Client: The target is a PaaI family thioesterase from Xanthobacter.

Target sequence: MAPQLPAPPNGYEPLFAGHLGFSGLTGPYFVRMGEGAPVLGFRVEERHLNPSGVCHGGALAAFADYLAVIVRHVAGATDFSTPTVTLSIDYLAPVPLGSWVELNGRLLRRTKSLLFGDGIMQVDGAVVTRVDAIFTLGRPRADLGFDIPPGVVSAV

Starting minibinder: MDYGELDEDDREALEAYVQSPLVEGVYNPNGEPLTPEEREQLEEYDRRKRAAQAETVLALFRR

This is the structural model for those sequences.
């Protein structure tokens, strides 16, 4: 049994409040709001490890797809679904058990049909992963639980 | 999946995306700042990768 891992750093709140599906299996995930783009985070736990004992590239990829949450928020497009068209990930360094991984993303552009984003994942300020993606601006949506909880957004 | 059609602004955005500058804060694997040569190599890699992504989008959306 793995030792108990630290709580999220101050300022982080649960992402996808109440949602269980894929994010419940691969998370938990967290969000820190601020003046700029939201920052996402997760703690590497035993269930995320590959056979070599570091975070699985697939776990990092699952987290990377949530760049959509950042770019949708920054673009003012939270009332749209934003399906991923392409997601590119470069794995730059191994990510050990217990790491707090932060995803810092940027919106590159919003058009009528598309959102463009990229970002980096960092552990203790060191870049460990790069992410690029193009998302569609899909159908208008009701709250699907795949976004920053309303209470977290309004507390900013 | 119904992707719809791309207008001229969408296509311009795809071209601009291909040319986007390297994300700030990227270092080489040993944590040191990139040399100018290393930066150019990564930016060329990014352009090729992003061109492939843009081709995927163009292929999926109707003209």
């Amino acid at each position: 049994m793995a030792p108990q891992l630290p709580a999220p750093p101050n300022g982080y709140e649960p992402l996808f409040a109440g949602h269980l599906g894929f994010s419940g299996l691969t998370g938990p995930y967290f969000v820190r709001m601020g003046e700029g783009a939201p920052v996402l985070g997760f703690r590497v736990e035993e269930r995320h490890l590959n056979p070599s004992g570091v975070c699985h590239g697939g776990a990092l990829a699952a987290f990377a797809d949530y760049l959509a949450v950042i770019v949708r928020h920054v673009a003012g497009a939270t009332d749209f679904s934003t399906p991923t068209v392409t997601l590119s990930i470069d794995y730059l360094a191994p990510v050990p058990l217990g790491s707090w991984v932060e995803l810092n993303g940027r919106l590159l552009r919003r058009t009528k049909s598309l959102l463009f984003g990229d970002g980096i994942m960092q552990v203790d300020g060191a870049v460990v992963t790069r992410v690029d993606a193009i998302f569609t601006l899909g159908r208008p949506r009701a709250d699907l639980g795949f976004d920053i909880p309303p209470g977290v957004v309004s507390a900013v | 999946m119904d992707y719809g059609e791309l207008d001229e602004d969408d296509r311009e955005a795809l071209e601009a995306y291909v040319q986007s500058p390297l994300v700030e804060g990227v270092y080489n694997p040993n944590g040191e700042p990139l040399t100018p040569e290393e930066r150019e190599q990564l930016e060329e890699y990014d352009r090729r990768k992003r061109a492939a992504q843009a081709e995927t989008v163009l292929a999926l959306f109707r003209r």

Consultant: All the structures and binding effects here come from computation rather than measurement.

Client: The first step swaps the binder's E12, a first-helix residue that grazes the target's R109, for phenylalanine. What does E12F do?

Consultant: The predicted effect is neutral. The ring rests against R109, while the binder's D10 loses a hydrogen bond to the backbone of the target's S113. The starting design stays.

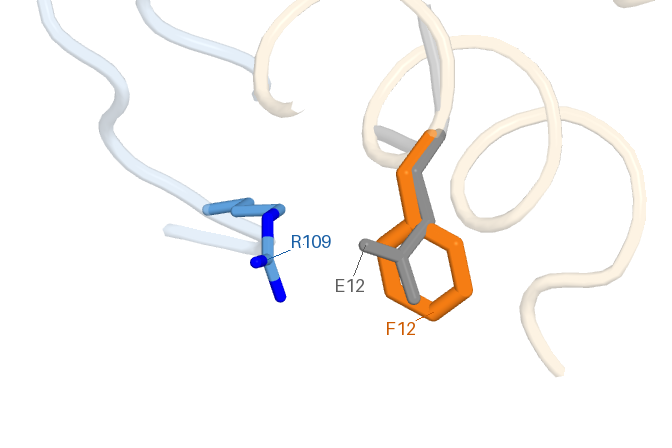
E12F beside R109, with the old side chain in gray, the new one in orange and target residues in blue. Each close-up shows one of several predicted models, with close polar atoms joined by dashes; the discussion ignores those that don't recur across predictions.

Client: What about L14G, V26Y and D46Q together? L14 lies against the target's L114 and F116, loop residue V26 touches its R130, and D46, in the second helix, forms a salt bridge with R130.

Consultant: The predicted effect is negative, and the binder cannot be placed reliably. Glycine removes a hydrophobic side chain and glutamine a charge, so either could hurt, but the swaps cannot be judged separately.

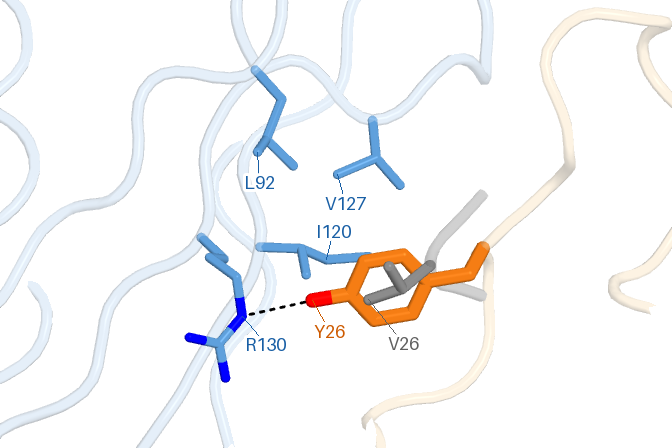
V26Y with the target's L92, I120, V127 and R130.

Client: And P29Y? That loop proline brushes the target's L92.

Consultant: It has a neutral predicted effect. Tyrosine only skims the target's A93, apparently finding nowhere to bury its ring.

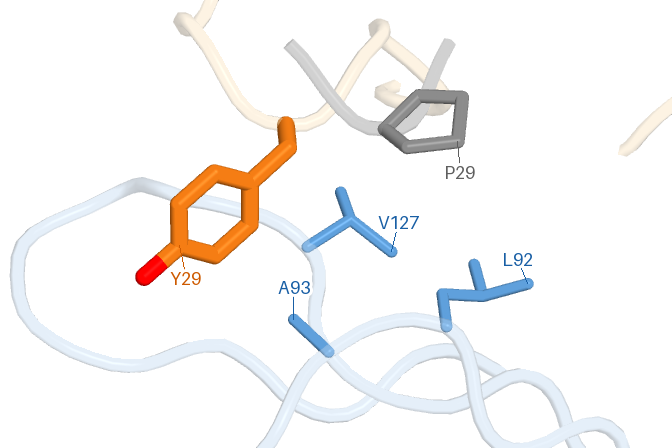
P29Y with the target's L92, A93 and V127.

Client: E12D shortens the glutamate that grazes the target's R109. Does that matter?

Consultant: The prediction is essentially unchanged. Aspartate makes no lasting contact, which suggests that position 12 contributes little.

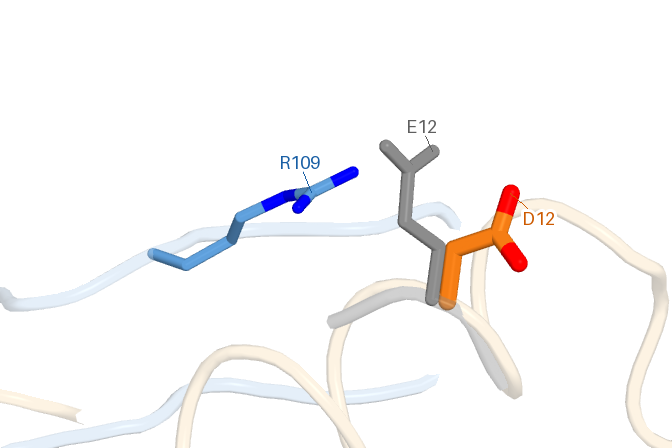
E12D near the target's R109.

Client: Next come A13E, R50E and F61L. A13 sits against the target's R109 and F116, R50 pairs with its D118 and D132, and F61 covers its L114 and T136.

Consultant: The predicted effect is strongly negative, with no dependable binding arrangement. Putting an acid where R50 faced target aspartates plausibly causes repulsion, though the other swaps may share the blame.

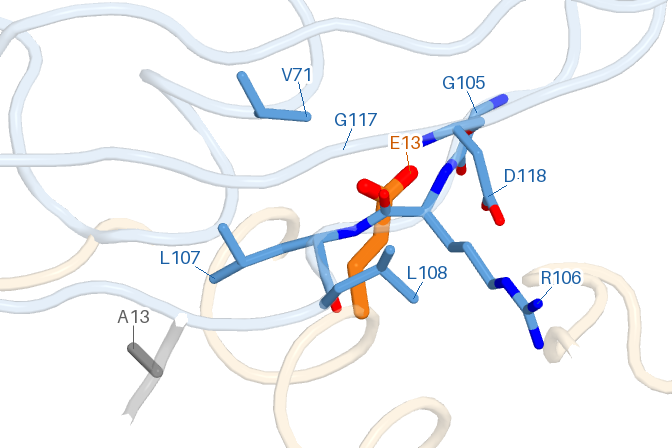
A13E, with the variant laid onto the earlier design's pose, and the target's V71, G105, R106, L107, L108, G117 and D118.

Client: How about Y27K, at a loop position with no stable hold on the target?

Consultant: Here the predicted effect is positive, and this becomes the best design so far. Lysine doesn't engage the target either, and the binder's V57 loses touch with the target's V85, so the contacts don't explain the gain.

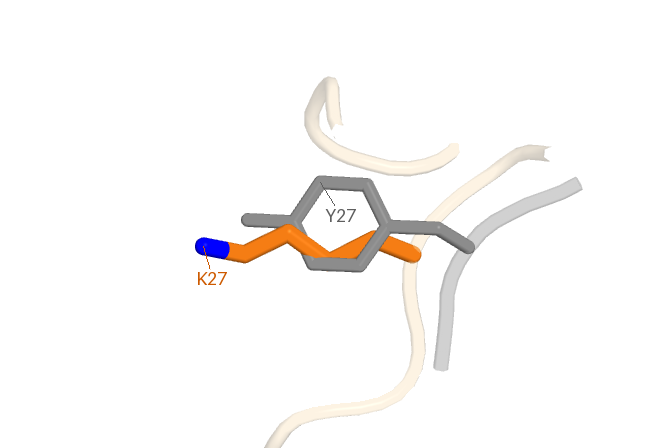
Y27K, with no target residue close enough to draw.

Client: Now R50K. In this design, the second-helix arginine forms a salt bridge with the target's D118.

Consultant: That step has a negative predicted effect and is dropped. Lysine bridges the target's D118 and D132, but also lies near its positively charged R106, with which the binder's V23 loses contact. Those changes may offset the charge pairing.

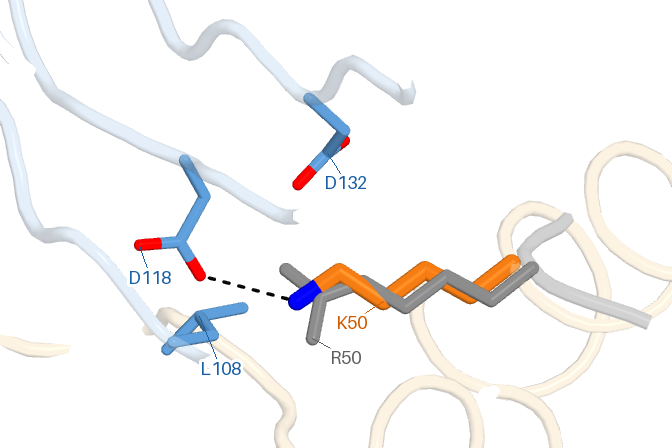
R50K with the target's L108, D118 and D132.

Client: D7A changes a loop aspartate in light contact with the target's K112. What happens?

Consultant: The predicted effect is negative. Alanine makes no consistent contact. Even a loosely placed acid may supply useful attraction to that lysine.

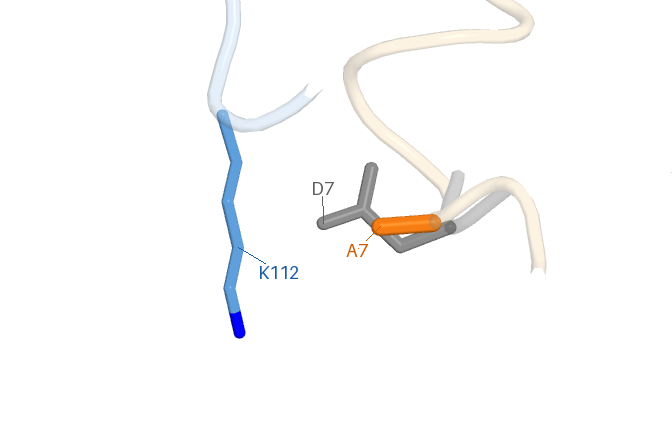
D7A near the target's K112.

Client: And P29E? In the best design so far, this proline has no persistent target contact.

Consultant: The predicted effect is positive, so P29E is carried forward with Y27K. Glutamate also stays clear of the target, and the binder's D10 loses its bond to the target's S113 backbone. The contacts offer no explanation for the improvement.

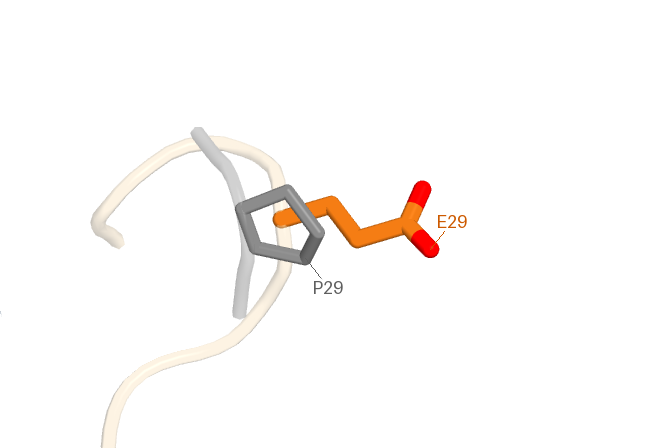
P29E, with no target residue near enough to show.

Client: Suppose we combine E12D, A13E and E24F. E12 grazes the target's R109, A13 nestles against its R109 and F116, and loop residue E24 skims its I120.

Consultant: A large negative effect is predicted. D12 loses contact and F24 still only skims I120. E13 forms a salt bridge with R109, but the binder's D9 loses its own. A larger residue at 13 may disturb the helix's fit, although this step doesn't isolate it.

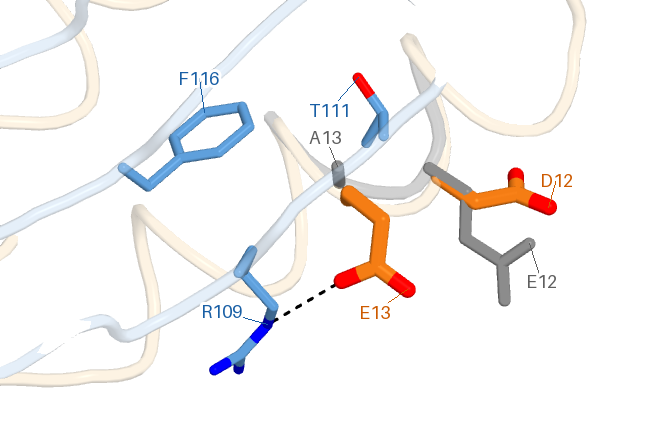
A13E and E12D with the target's R109, T111 and F116.

Client: What of L6I, A13E and D46W? Loop residue L6 brushes the target's L114, A13 meets its R109 and F116, and D46 pairs with its R130 while lying near its D90.

Consultant: Again the predicted effect is strongly negative. I6 changes little. E13 takes over D9's bridge to R109 and no longer touches F116. Tryptophan hydrogen-bonds to D90 and leans on R130, but that salt bridge is gone, as is the one from the binder's K49 to the target's D132. The new contacts seem a poor exchange.

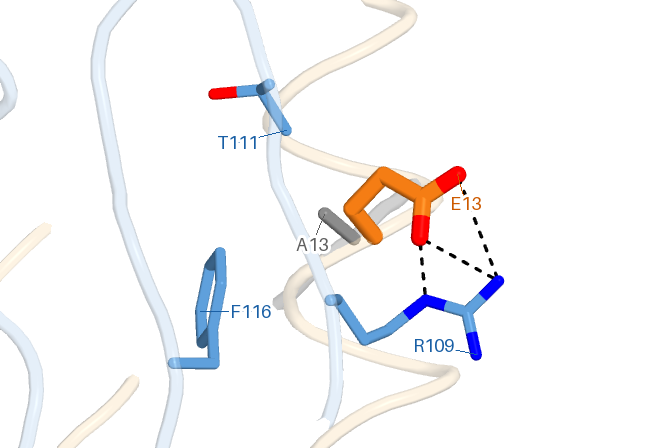
A13E with the target's R109, T111 and F116.

Client: Then take D46Y alone, replacing the acid that pairs with the target's R130 but sits close to the like-charged D90.

Consultant: Its predicted effect is negative. Tyrosine hydrogen-bonds to D90 and lies against both residues. Keeping the salt bridge probably matters more than relieving the repulsion.

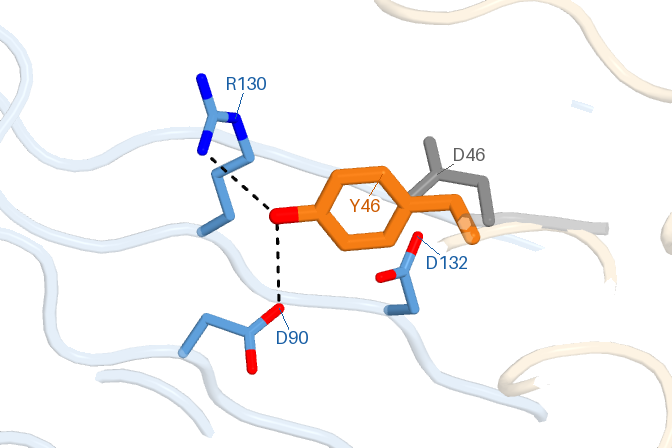
D46Y with the target's D90, R130 and D132.

Client: How do D10S, K49F and Q53S fare? D10 hydrogen-bonds to the target's T111 and S113, K49 touches its S88 and bridges its D90 and D132, and Q53 rests on its T86.

Consultant: The predicted effect is negative, and large. S10 keeps the T111 bond and touches the target's L114, but loses S113. S53 still reaches T86, and F49 keeps only S88. Removing a positive charge from between target acids is a likely cost, though not separable from the rest.

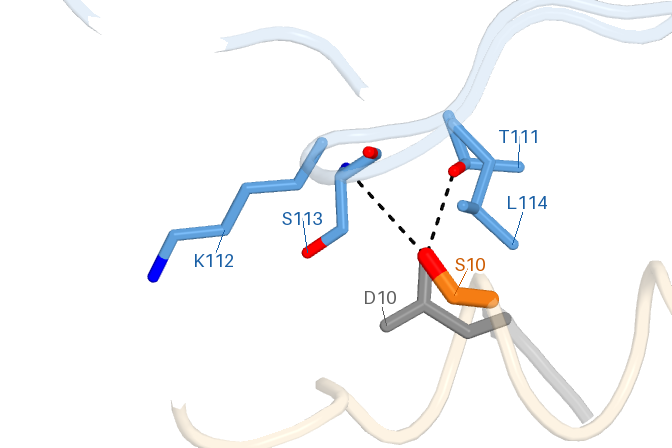
D10S with the target's T111, K112, S113 and L114.

Client: Next are A16E, L22N and R50K. A16, in the first helix, grazes the target's R109. Loop residue L22 lightly touches its R106 and R130, and R50 here bridges its D118 and D132.

Consultant: The predicted effect is positive, and all three swaps enter the best design so far. E16 forms a salt bridge with R109, and K50 keeps both acid partners. N22 lies against the target's D118 and hydrogen-bonds to its D132 and the backbone of its G119 and V131, while N22's own backbone bonds to R130. The binder's Y17 also gains a bond to the target's A133 backbone.

An amide can donate and accept hydrogen bonds, which suits exposed strand backbone as leucine cannot. Since R50K alone was unfavorable earlier, the other swaps probably supply the gain, but neither is isolated.

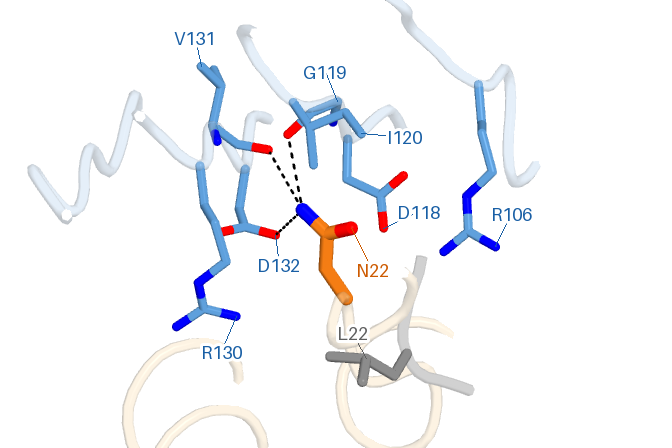
L22N with the target's R106, D118, G119, I120, R130, V131 and D132.

Client: What about V23T, next along the loop, where valine now just brushes the target's R130?

Consultant: The predicted effect is neutral. The similarly sized threonine brushes R130 too, and its hydroxyl apparently adds nothing.

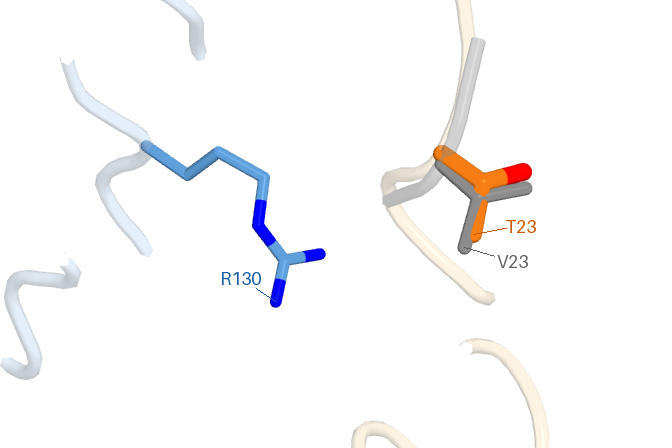
V23T near the target's R130.

Client: E16D shortens the side chain that bridges to the target's R109. What follows?

Consultant: No real change is predicted, so E16 stays. Aspartate keeps the bridge, and the binder's E12 forms one with R109 as well. Charge seems to matter more than length here.

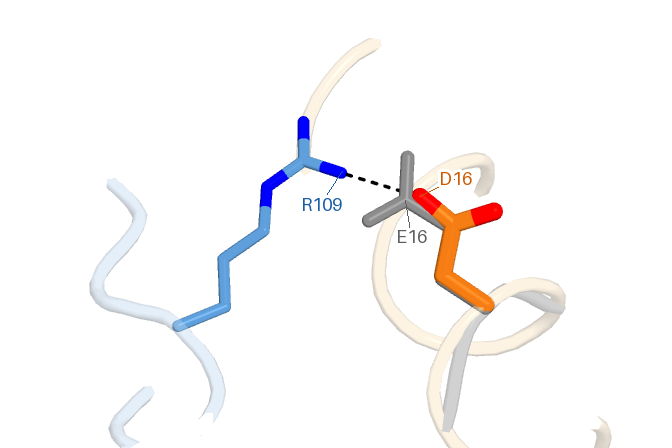
E16D with the target's R109.

Client: And E32R, P33E and E37A? The first two are in a loop, the third is in the second helix, and none has a regular target contact.

Consultant: Together they have a negative predicted effect. The replacements also stay off the target, while the binder's D7 loses a salt bridge with the target's K112. An indirect change in shape or charge is possible, but the contacts don't establish a cause.

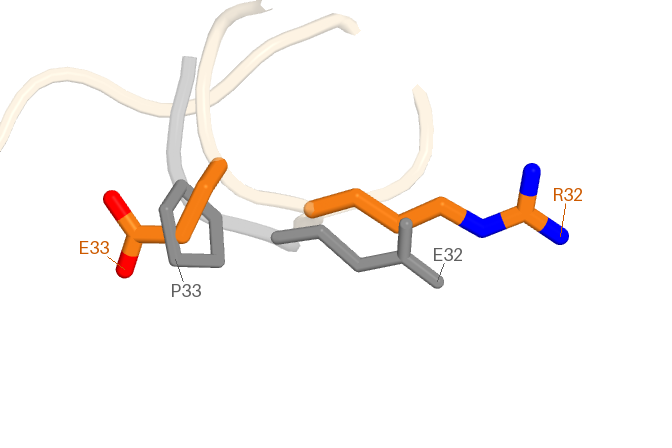
E32R and P33E, with no target residue within drawing range.

Client: Consider A13M, E16N and Y45M. A13 fits against the target's R109 and F116, E16 pairs with R109, and Y45, in the second helix, touches and hydrogen-bonds to the target's D90.

Consultant: The effect is predicted to be strongly negative. M13 keeps its neighbors and adds the target's T111, but N16 and M45 both lose contact. Giving up a salt bridge and a hydrogen bond could account for it, as could extra bulk at 13.

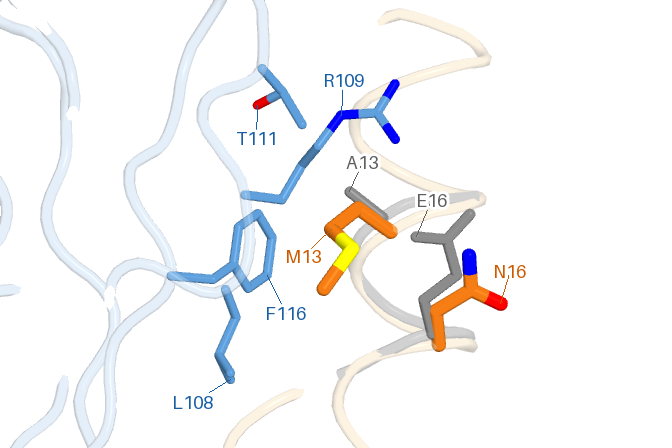
A13M and E16N with the target's L108, R109, T111 and F116.

Client: What does D46Q do by itself? The aspartate still bridges to the target's R130, near its D90.

Consultant: It has a large negative predicted effect. Glutamine only grazes R130, and the binder's N22 loses its contacts with the target's D118, G119 and V131. As with tyrosine, the missing charge is the likely cause, and that bridge may also help seat the loop.

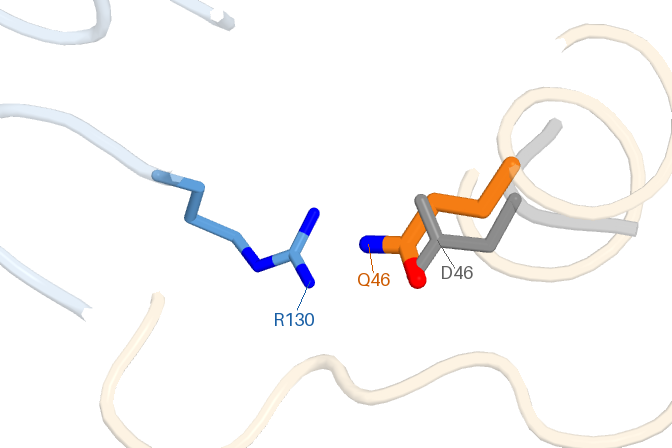
D46Q near the target's R130.

Client: Which design comes out best overall?

Consultant: The one carrying A16E, L22N, Y27K, P29E and R50K. Relative to the start, the predicted effect is strongly positive, and the interface is modelled with confidence.

Final sequence: MDYGELDEDDREALEEYVQSPNVEGVKNENGEPLTPEEREQLEEYDRRKKAAQAETVLALFRR

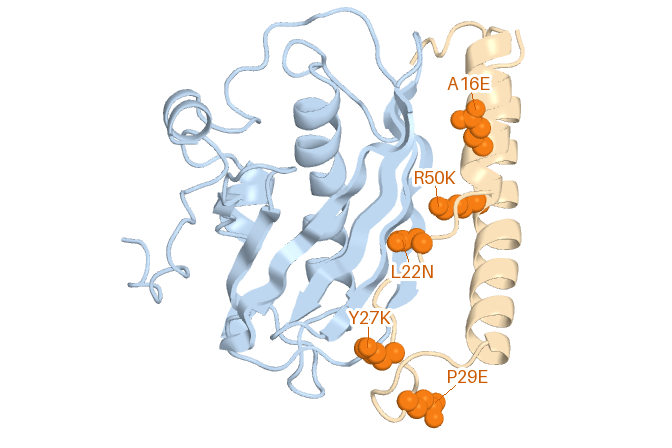
The whole final complex, with the target in pale blue, the binder in pale orange and side chains that differ from the start as orange spheres.

Client: So what does this target want from a binder?

Consultant: The predictions favor a hydrophobic contact patch flanked by matched charges. The binder's A13, L14, Y17, V57 and F61 cover the target's L108, L114, F116 and I134, though none is tested alone. A small residue looks safest at 13, since every combination enlarging it fares much worse.

Acids at binder positions 7, 9 and 16 suit the target's K112 and R109, with D10 bonding to its T111 and S113. Positive side chains at 49 and 50 suit its D90, D118 and D132, with Y45 also bonding to D90. Asparagine at 22 offers hydrogen bonds to the target's strand backbone. Lysine at 27 and glutamate at 29 are favored without an evident contact.

The best-supported preference is aspartate at 46, facing the target's R130. The predictions argue against neutralizing it or D7, and against trading charge pairs for bulky rings. Extra contacts alone don't ensure better predicted binding.